The target is a tetratricopeptide repeat protein from Enterobacteriaceae.

Target sequence: MTSLKTSIKTITYLSDIGCLEIQGASLDYQAAFEWFTKAAECNDATAWYNLAIMYHYGEGRPVDLRQALDLYRKVQSSGTRDVSQEIRETEDLL

Starting minibinder: SSSSASSERARELLRDLLLALKNLFKKGVDVDVIKDMVESFAKQVSGSPELTEITHKLLDVLDEPDPDSDEVIELFEKLMDIIDSQ

Backbone model:
């Protein structure tokens, strides 16, 4: 008989979405989404960028590439950050 | 050090939230809106005594009838510096 050394606990899912840790702080992706949603309502371009990333990769919410693209276009128009590559990648996936 | 991609992303999110709040404050967004968002930030960093201490000072300054703009900006920048020094 072979000895199997198995640890099911090492299986990592893509769903590491619940919490992030930084210096004893715990960041909830859904809370982060709500924060940036509020800031985006006040026309903050940093908030548009982070919401676009969150929609693009499913951070704190399901992936929504149409919303990500719309937000990336707002960021690009604001001139605060060049997101032309992100726009192209998102367009190619749609 | 075993810093993961998730830890770096958390740092970026917290830093960008503080940057967004600082920019909204500088634009003259209603201070009550700024306070509400800082209170939400405080809940997320409640496990960090260093971040919590500075955040409470920021809330105290924002509670003043005529908050000192230079002090508010300095406290936001101090919080971002603490996060960036990770």
């Amino acid at each position: 008989m072979t000895s199997l050394k198995t640890s099911i606990k090492t299986i990592t899912y893509l769903s590491d979405i619940g919490c992030l840790e930084i210096q004893g702080a715990s960041l909830d992706y859904q809370a982060a989404f709500e924060w940036f949603t509020k800031a985006a309502e006040c026309n903050d371009a940093t908030a548009w960028y982070n919401l676009a990333i969150m929609y693009h990769y499913g951070e704190g919410r399901p992936v929504d590439l149409r919303q990500a693209l719309d937000l990336y276009r707002k960021v690009q128009s604001s001139g605060t950050r060049d997101v032309s590559q992100e726009i192209r990648e998102t367009e190619d996936l749609l | 050090s075993s810093s993961s991609a998730s830890s770096e992303r958390a740092r970026e999110l917290l830093r960008d939230l503080l940057l967004a709040l600082k920019n909204l404050f500088k634009k003259g967004v209603d201070v009550d809106v700024i306070k509400d968002m800082v209170e939400s930030f405080a809940k997320q960093v409640s496990g960090s005594p260093e971040l919590t201490e500075i955040t409470h000072k920021l809330l105290d300054v924002l509670d003043e009838p005529d908050p000192d703009s230079d002090e508010v900006i300095e406290l936001f920048e101090k919080l971002m510096d603490i996060i960036d020094s990770q």

All structures and binding effects here are computed estimates that still need experimental confirmation.

## Variant 1

Binder Ser3, in helix 1 and without a steady target contact, goes to Leu. Relative to the parent, here the starting design, the mutation leaves predicted binding unchanged. Leu3 finds no partner either, which probably explains why, and it is not kept.

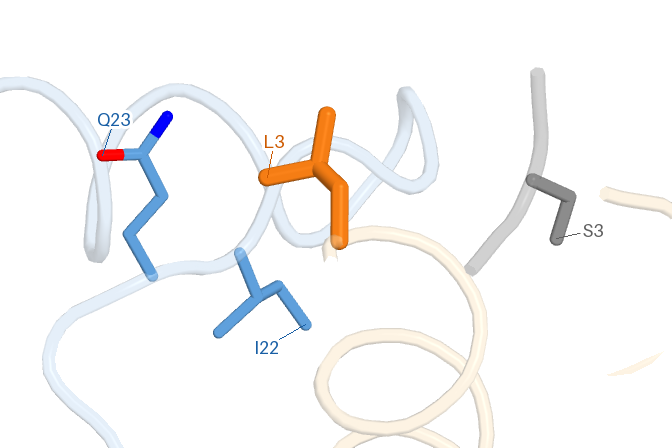
Ser3 to Leu with target Ile22 and Gln23, showing the old side chain in gray, the new in orange and target residues in blue. Throughout, dashed lines are the polar contacts of just the one model drawn; the description keeps to bonds found in a majority of the models.

## Variant 2

Ser7 to Glu changes a helix 1 residue that grazes target Glu21. The binder is predicted to match the parent, which stays. Glu7 only brushes target Glu21 and Ile22, and contact changes elsewhere bring no apparent net benefit.

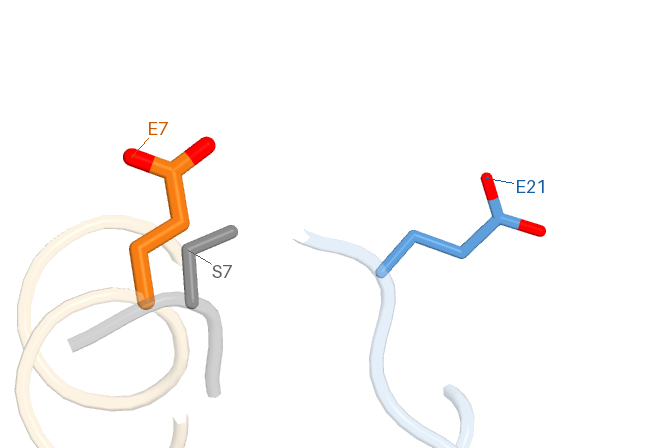
Ser7 to Glu with target Glu21.

## Variant 3

This variant combines Ser3 to Leu, Ala10 to Glu and, in helix 4, Asp84 to Ala. Only Ala10 reaches the target, skimming its Leu20 and Glu21. Binding is expected to be maintained, and the parent stays. Glu10 lies against target Leu27 and Tyr29 in a shifted pose, where a charged group may gain little from largely nonpolar neighbors.

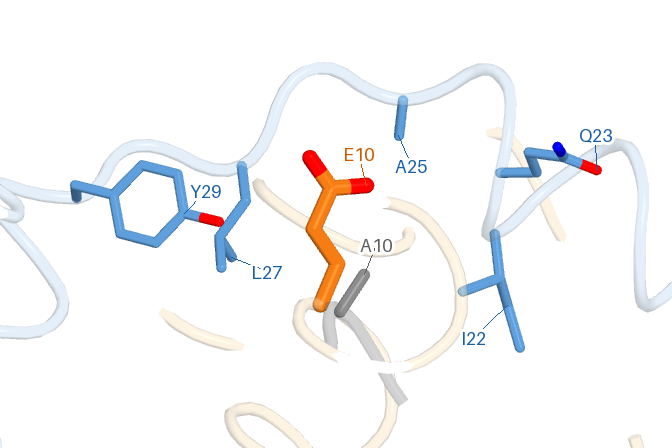
Ala10 to Glu, overlaid in the new pose, with target Leu27 and Tyr29.

## Variant 4

Helix 1 takes Arg9 to Ala, Leu17 to Val and Ala20 to Tyr. Arg9 touches target Tyr29, hydrogen-bonds to Asn50 and forms a salt bridge with Glu59. Leu17 rests on target Trp35 and Phe36, while Ala20 grazes target Ala39 and Asp44.

The target is predicted to be bound far worse than by the parent, which stays. No reliable pose emerges, but losing arginine's polar bonds and crowding position 20 are both plausible causes.

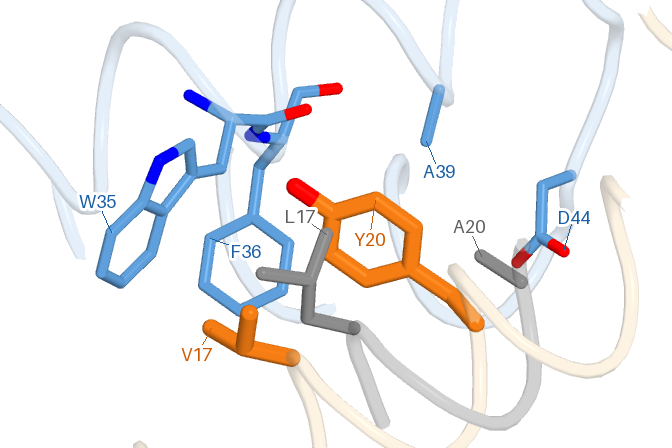
Ala20 to Tyr and Leu17 to Val with target Trp35, Phe36, Ala39 and Asp44.

## Variant 5

The mutations are Ser2 to Asn, Leu17 to Ala, Ala20 to Ser and Leu24 to Met. Ser2 is in a loop without steady contact. Along helix 1, Leu17 meets target Trp35 and Phe36, Ala20 skims target Ala39 and Asp44, and Leu24 covers target Ala39 and Cys42. Together the mutations strengthen the predicted association, making this the new parent.

The pose shifts, with Ser20 touching target Trp35 and hydrogen-bonding to target Asp44. Ala17 retains target Trp35, and Met24 keeps leucine's partners. A smaller residue at 17 may let the helix settle while the serine hydroxyl meets the carboxylate, though neither change is tested alone.

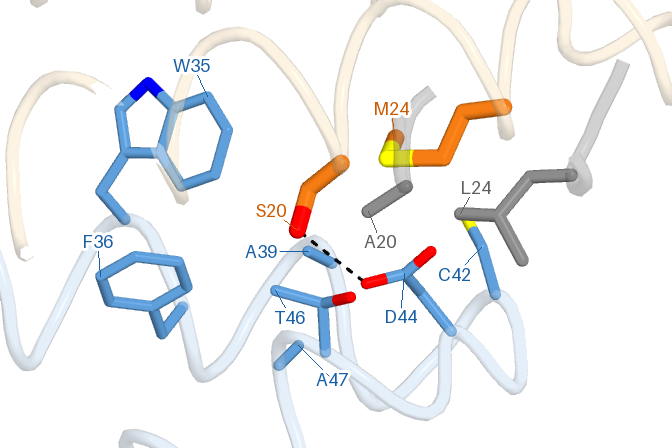
Leu24 to Met and Ala20 to Ser with target Trp35, Ala39, Cys42 and Asp44.

## Variant 6

Next come Ser3 to Leu, Leu13 to Ile and Asn23 to His, all in helix 1. Ser3 has no steady partner, Leu13 contacts target Tyr29 and Met54, and Asn23 brushes target Asp44. Carrying these, the binder improves in predicted binding and becomes the parent.

In a shifted pose, Ile13 adds target Leu27 and Phe36, while His23 lightly touches target Asp44 and Thr46. Binder Ala10 and Leu14 also reach target Leu27, and binder Gln44 hydrogen-bonds to the backbone of target Asp28. Broader hydrophobic packing is a likely reason, but the credit belongs to the set.

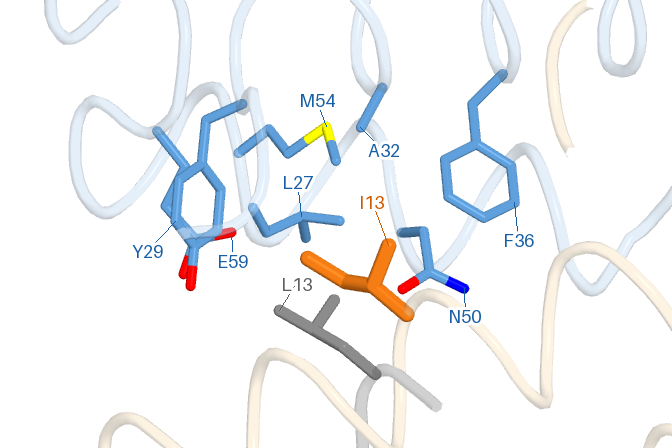
Leu13 to Ile with target Leu27, Tyr29, Phe36 and Met54.

## Variant 7

Ser6 to Arg alters a helix 1 position with no stable contact. Computed binding is maintained, so the parent stays. The longer side chain just reaches target Gln23 and Tyr29, probably too loosely to matter.

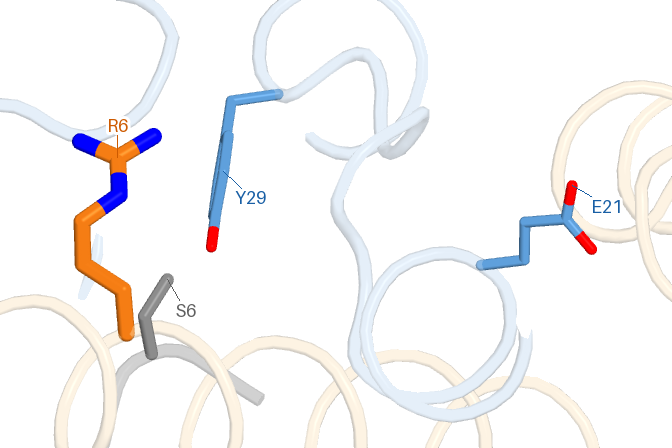
Ser6 to Arg with target Glu21 and Tyr29.

## Variant 8

Binder Leu21, in helix 1 and currently without a steady contact, becomes Met. The target is predicted to be bound better, and this variant becomes the parent. Met21 lies against target Trp35, and binder Met24 picks up target Lys38. This mutation acts alone, and methionine's flexible, unbranched chain presumably reaches the indole ring more easily than leucine does.

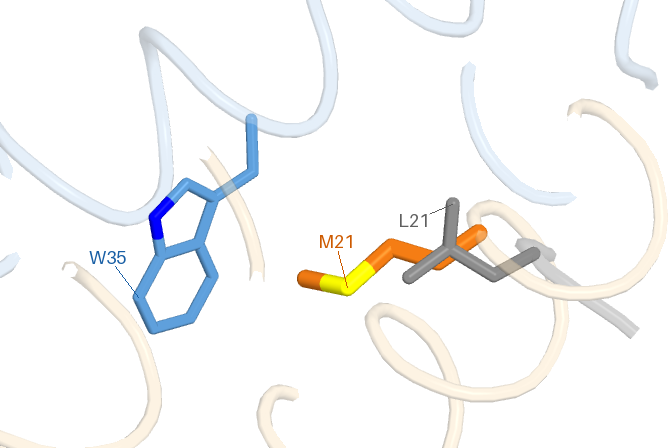
Leu21 to Met with target Trp35.

## Variant 9

Leu3 to Arg revisits a helix 1 position that has no regular partner. It does not alter the predicted association, and the parent stays. Arg3 likewise makes no lasting contact, suggesting that side-chain chemistry matters little here.

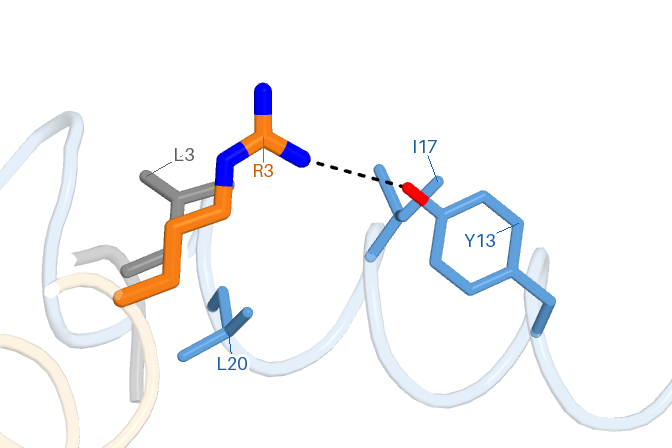
Leu3 to Arg with target Tyr13, Ile17 and Leu20.

## Variant 10

This one carries Ser7 to Thr, Phe41 to Lys and Gln86 to Ala. Ser7 has no steady contact, Phe41 in helix 2 leans on target Trp35, and terminal Gln86 grazes target Leu20. The binder is impaired in predicted binding, so the set is dropped.

Lys41 still meets target Trp35, while Thr7 and Ala86 lack partners. The pose moves, and binder Arg9 loses target Asn50 and Ile53. A charged chain is probably a poor substitute for an aromatic ring in this hydrophobic cluster.

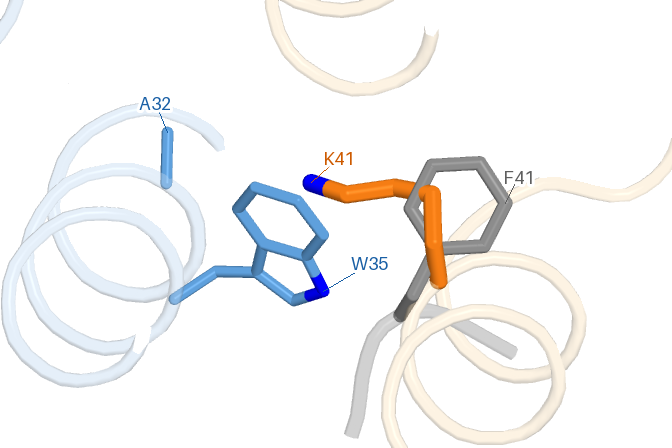
Phe41 to Lys with target Ala32 and Trp35.

## Variant 11

Here the mutations are Ala10 to Asn, Leu14 to Pro, Met21 to Leu and Leu51 to Tyr. Ala10 sits against target Gly24 and Leu27, Leu14 and Met21 both touch target Trp35, and Leu51 in helix 3 has no target partner. Binding is expected to be reduced, and the parent stays.

In the shifted pose, Asn10 and Pro14 make only glancing contacts, Leu21 touches target Trp35, and Tyr51 remains uninvolved. Proline gives up the tryptophan contact and may distort helix 1. Undoing the Met21 gain could also contribute.

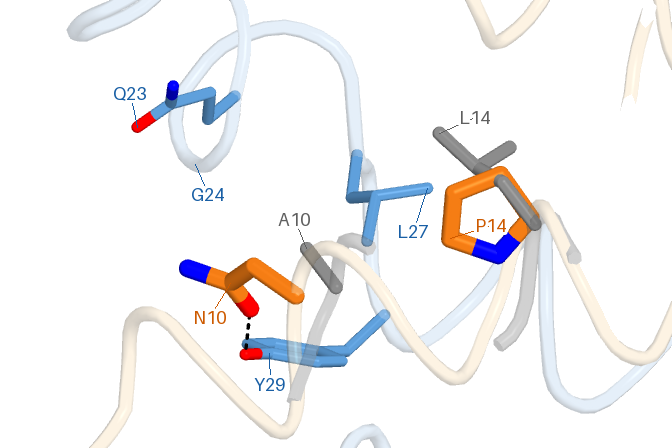
Ala10 to Asn and Leu14 to Pro, overlaid in the new pose, with target Gly24, Leu27 and Tyr29.

## Variant 12

Arg9 to Met and Glu12 to Trp in helix 1 join Met37 to Trp and Ser40 to Val in helix 2. Arg9 engages target Asn50, Ile53 and Glu59, and Glu12 skims target Tyr49 and Arg81. Met37 touches target Trp35 and Lys38, while Ser40 hydrogen-bonds to that tryptophan. The target is predicted to be bound far worse, so none is kept.

The pose shifts, leaving Met9 on target Tyr29 and Trp12 brushing target Tyr49 and Asn50. Binder Trp37 and Val40 preserve the old packing partners. The likely cost is the salt bridge and hydrogen bonds that nonpolar residues at 9 and 40 cannot make.

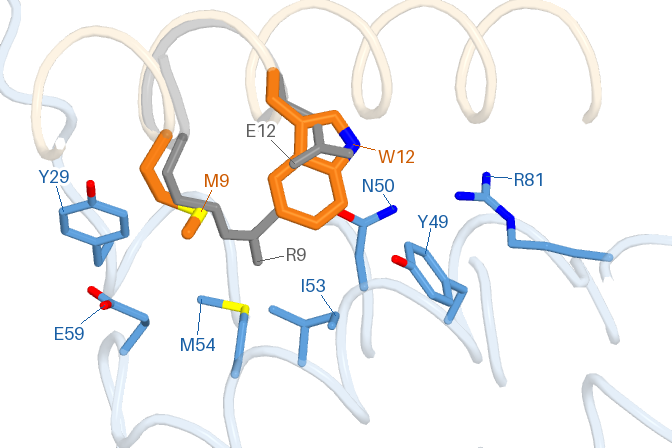
Arg9 to Met and Glu12 to Trp with target Tyr29, Tyr49, Asn50 and Glu59.

## Variant 13

Helix 1 receives Arg9 to Leu, Ser20 to Asn and Lys27 to Gln. Arg9 bonds to target Asn50 and Glu59, Ser20 to target Asp44, and Lys27 to the backbone of target Cys42. The set greatly weakens the predicted association and is dropped. There is no dependable pose to explain this, though disturbing three polar anchors at once could be enough.

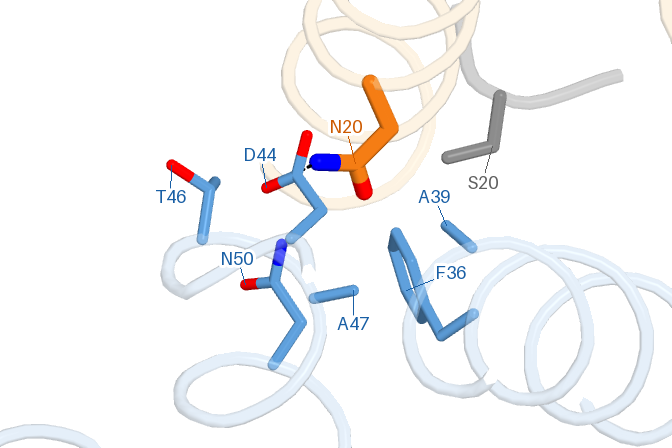
Ser20 to Asn with target Phe36, Ala39 and Asp44.

## Variant 14

This variant has Ser20 to His, Met37 to Leu and Gln44 to Tyr. Ser20 bonds to target Asp44, and Met37 contacts target Trp35 and Lys38. Binder Gln44, in helix 2, touches target Leu27 and Trp35 and bonds to the backbone of target Asp28.

The binder is severely impaired in predicted binding, and the parent stays. Its pose is too uncertain to read, but the rings at 20 and 44 may not fit where smaller side chains form hydrogen bonds.

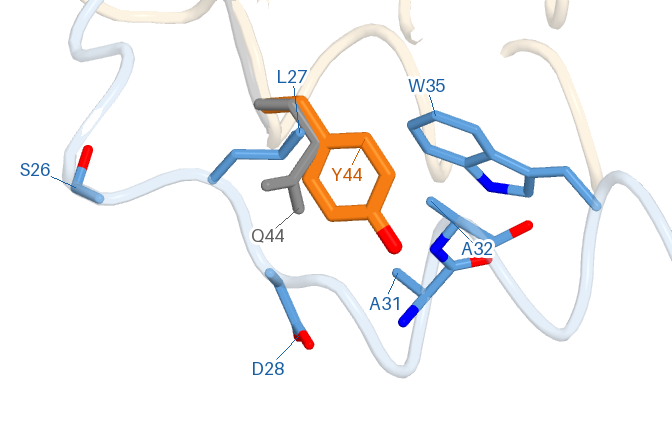
Gln44 to Tyr, laid onto the parent's pose, with target Leu27, Asp28 and Trp35.

## Variant 15

The mutations are Arg9 to Asn, Glu12 to Met, Ser20 to Lys and Lys27 to Leu. Glu12 only grazes target Tyr49 and Arg81, whereas the others bond to target Asn50, Glu59, Asp44 and Cys42. Computed binding is sharply reduced, so the parent stays.

No trustworthy pose results. Asn9 lacks arginine's reach and charge, Leu27 cannot form a side-chain hydrogen bond, and Lys20 may be too long despite complementing the charge of target Asp44.

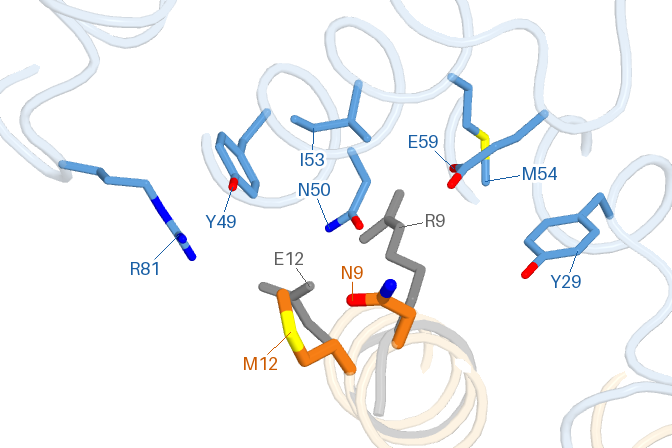
Arg9 to Asn and Glu12 to Met, laid onto the parent's pose, with target Tyr49, Asn50, Glu59 and Arg81.

## Variant 16

Ala10 to Thr accompanies Ser20 to Leu and Gln44 to Ile. Ala10 contacts target Gly24 and Leu27, while Ser20 and Gln44 hydrogen-bond to target Asp44 and Asp28, respectively. The target is predicted to be bound far worse than by the parent, which stays.

In a shifted pose, Thr10 meets target Leu27, Leu20 meets target Phe36 and Ala39, and Ile44 meets target Leu27 and Trp35. Both hydrogen bonds disappear, as does one from binder His23 to target Asp44. Nonpolar packing apparently cannot make up for them.

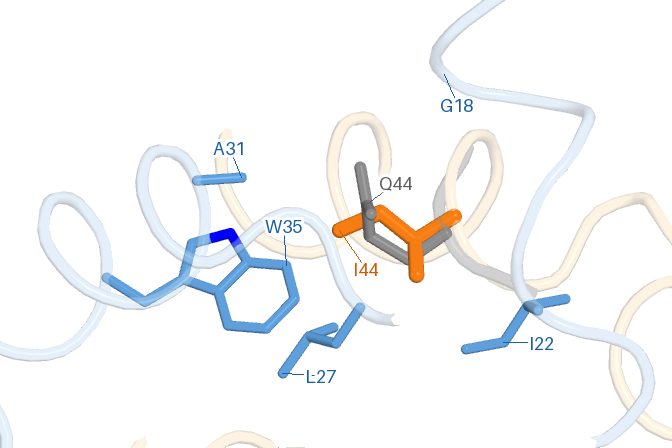
Gln44 to Ile, overlaid in the new pose, with target Leu27 and Trp35.

## What the predictions favor

The best design is variant 8, with far better predicted binding than the start. It carries Ser2 to Asn, Ser3 to Leu, Leu13 to Ile, Leu17 to Ala, Ala20 to Ser, Leu21 to Met, Asn23 to His and Leu24 to Met.

Final sequence: SNLSASSERAREILRDALLSMKHMFKKGVDVDVIKDMVESFAKQVSGSPELTEITHKLLDVLDEPDPDSDEVIELFEKLMDIIDSQ

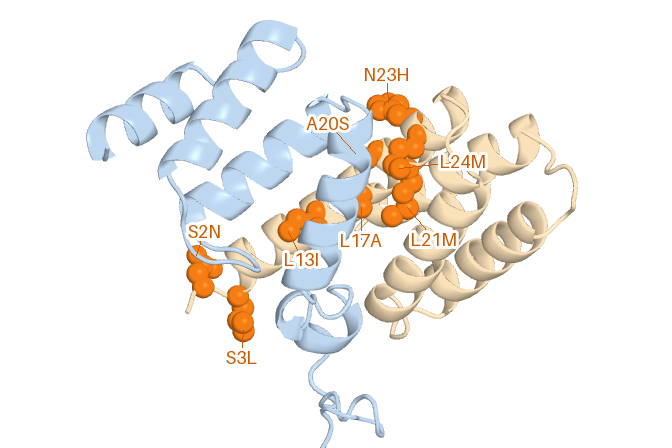
The final complex, with the target pale blue, the binder pale orange and side chains that differ from the start as orange spheres.

The predictions favor a hydrophobic cradle for target Trp35, built from binder Leu14, Ala17, Met21, Met37 and Phe41, with Met21 the only individually isolated gain. Binder Ile13 and Met24 extend the nonpolar surface along helix 1.

They also favor polar anchors around it: Arg9 for target Asn50 and Glu59, Asp16 for target Asn50, Ser20 and His23 for target Asp44, Ser40 for target Trp35, and Lys27 and Gln44 for the target's backbone.

Every variant that replaces binder Arg9 or puts something larger than serine at position 20 is predicted to bind far worse, although other mutations always come along. With the same caveat and fewer examples, the predictions argue against proline at binder position 14, lysine at 41, and trading the hydrogen bonds at 27, 40 or 44 for nonpolar bulk.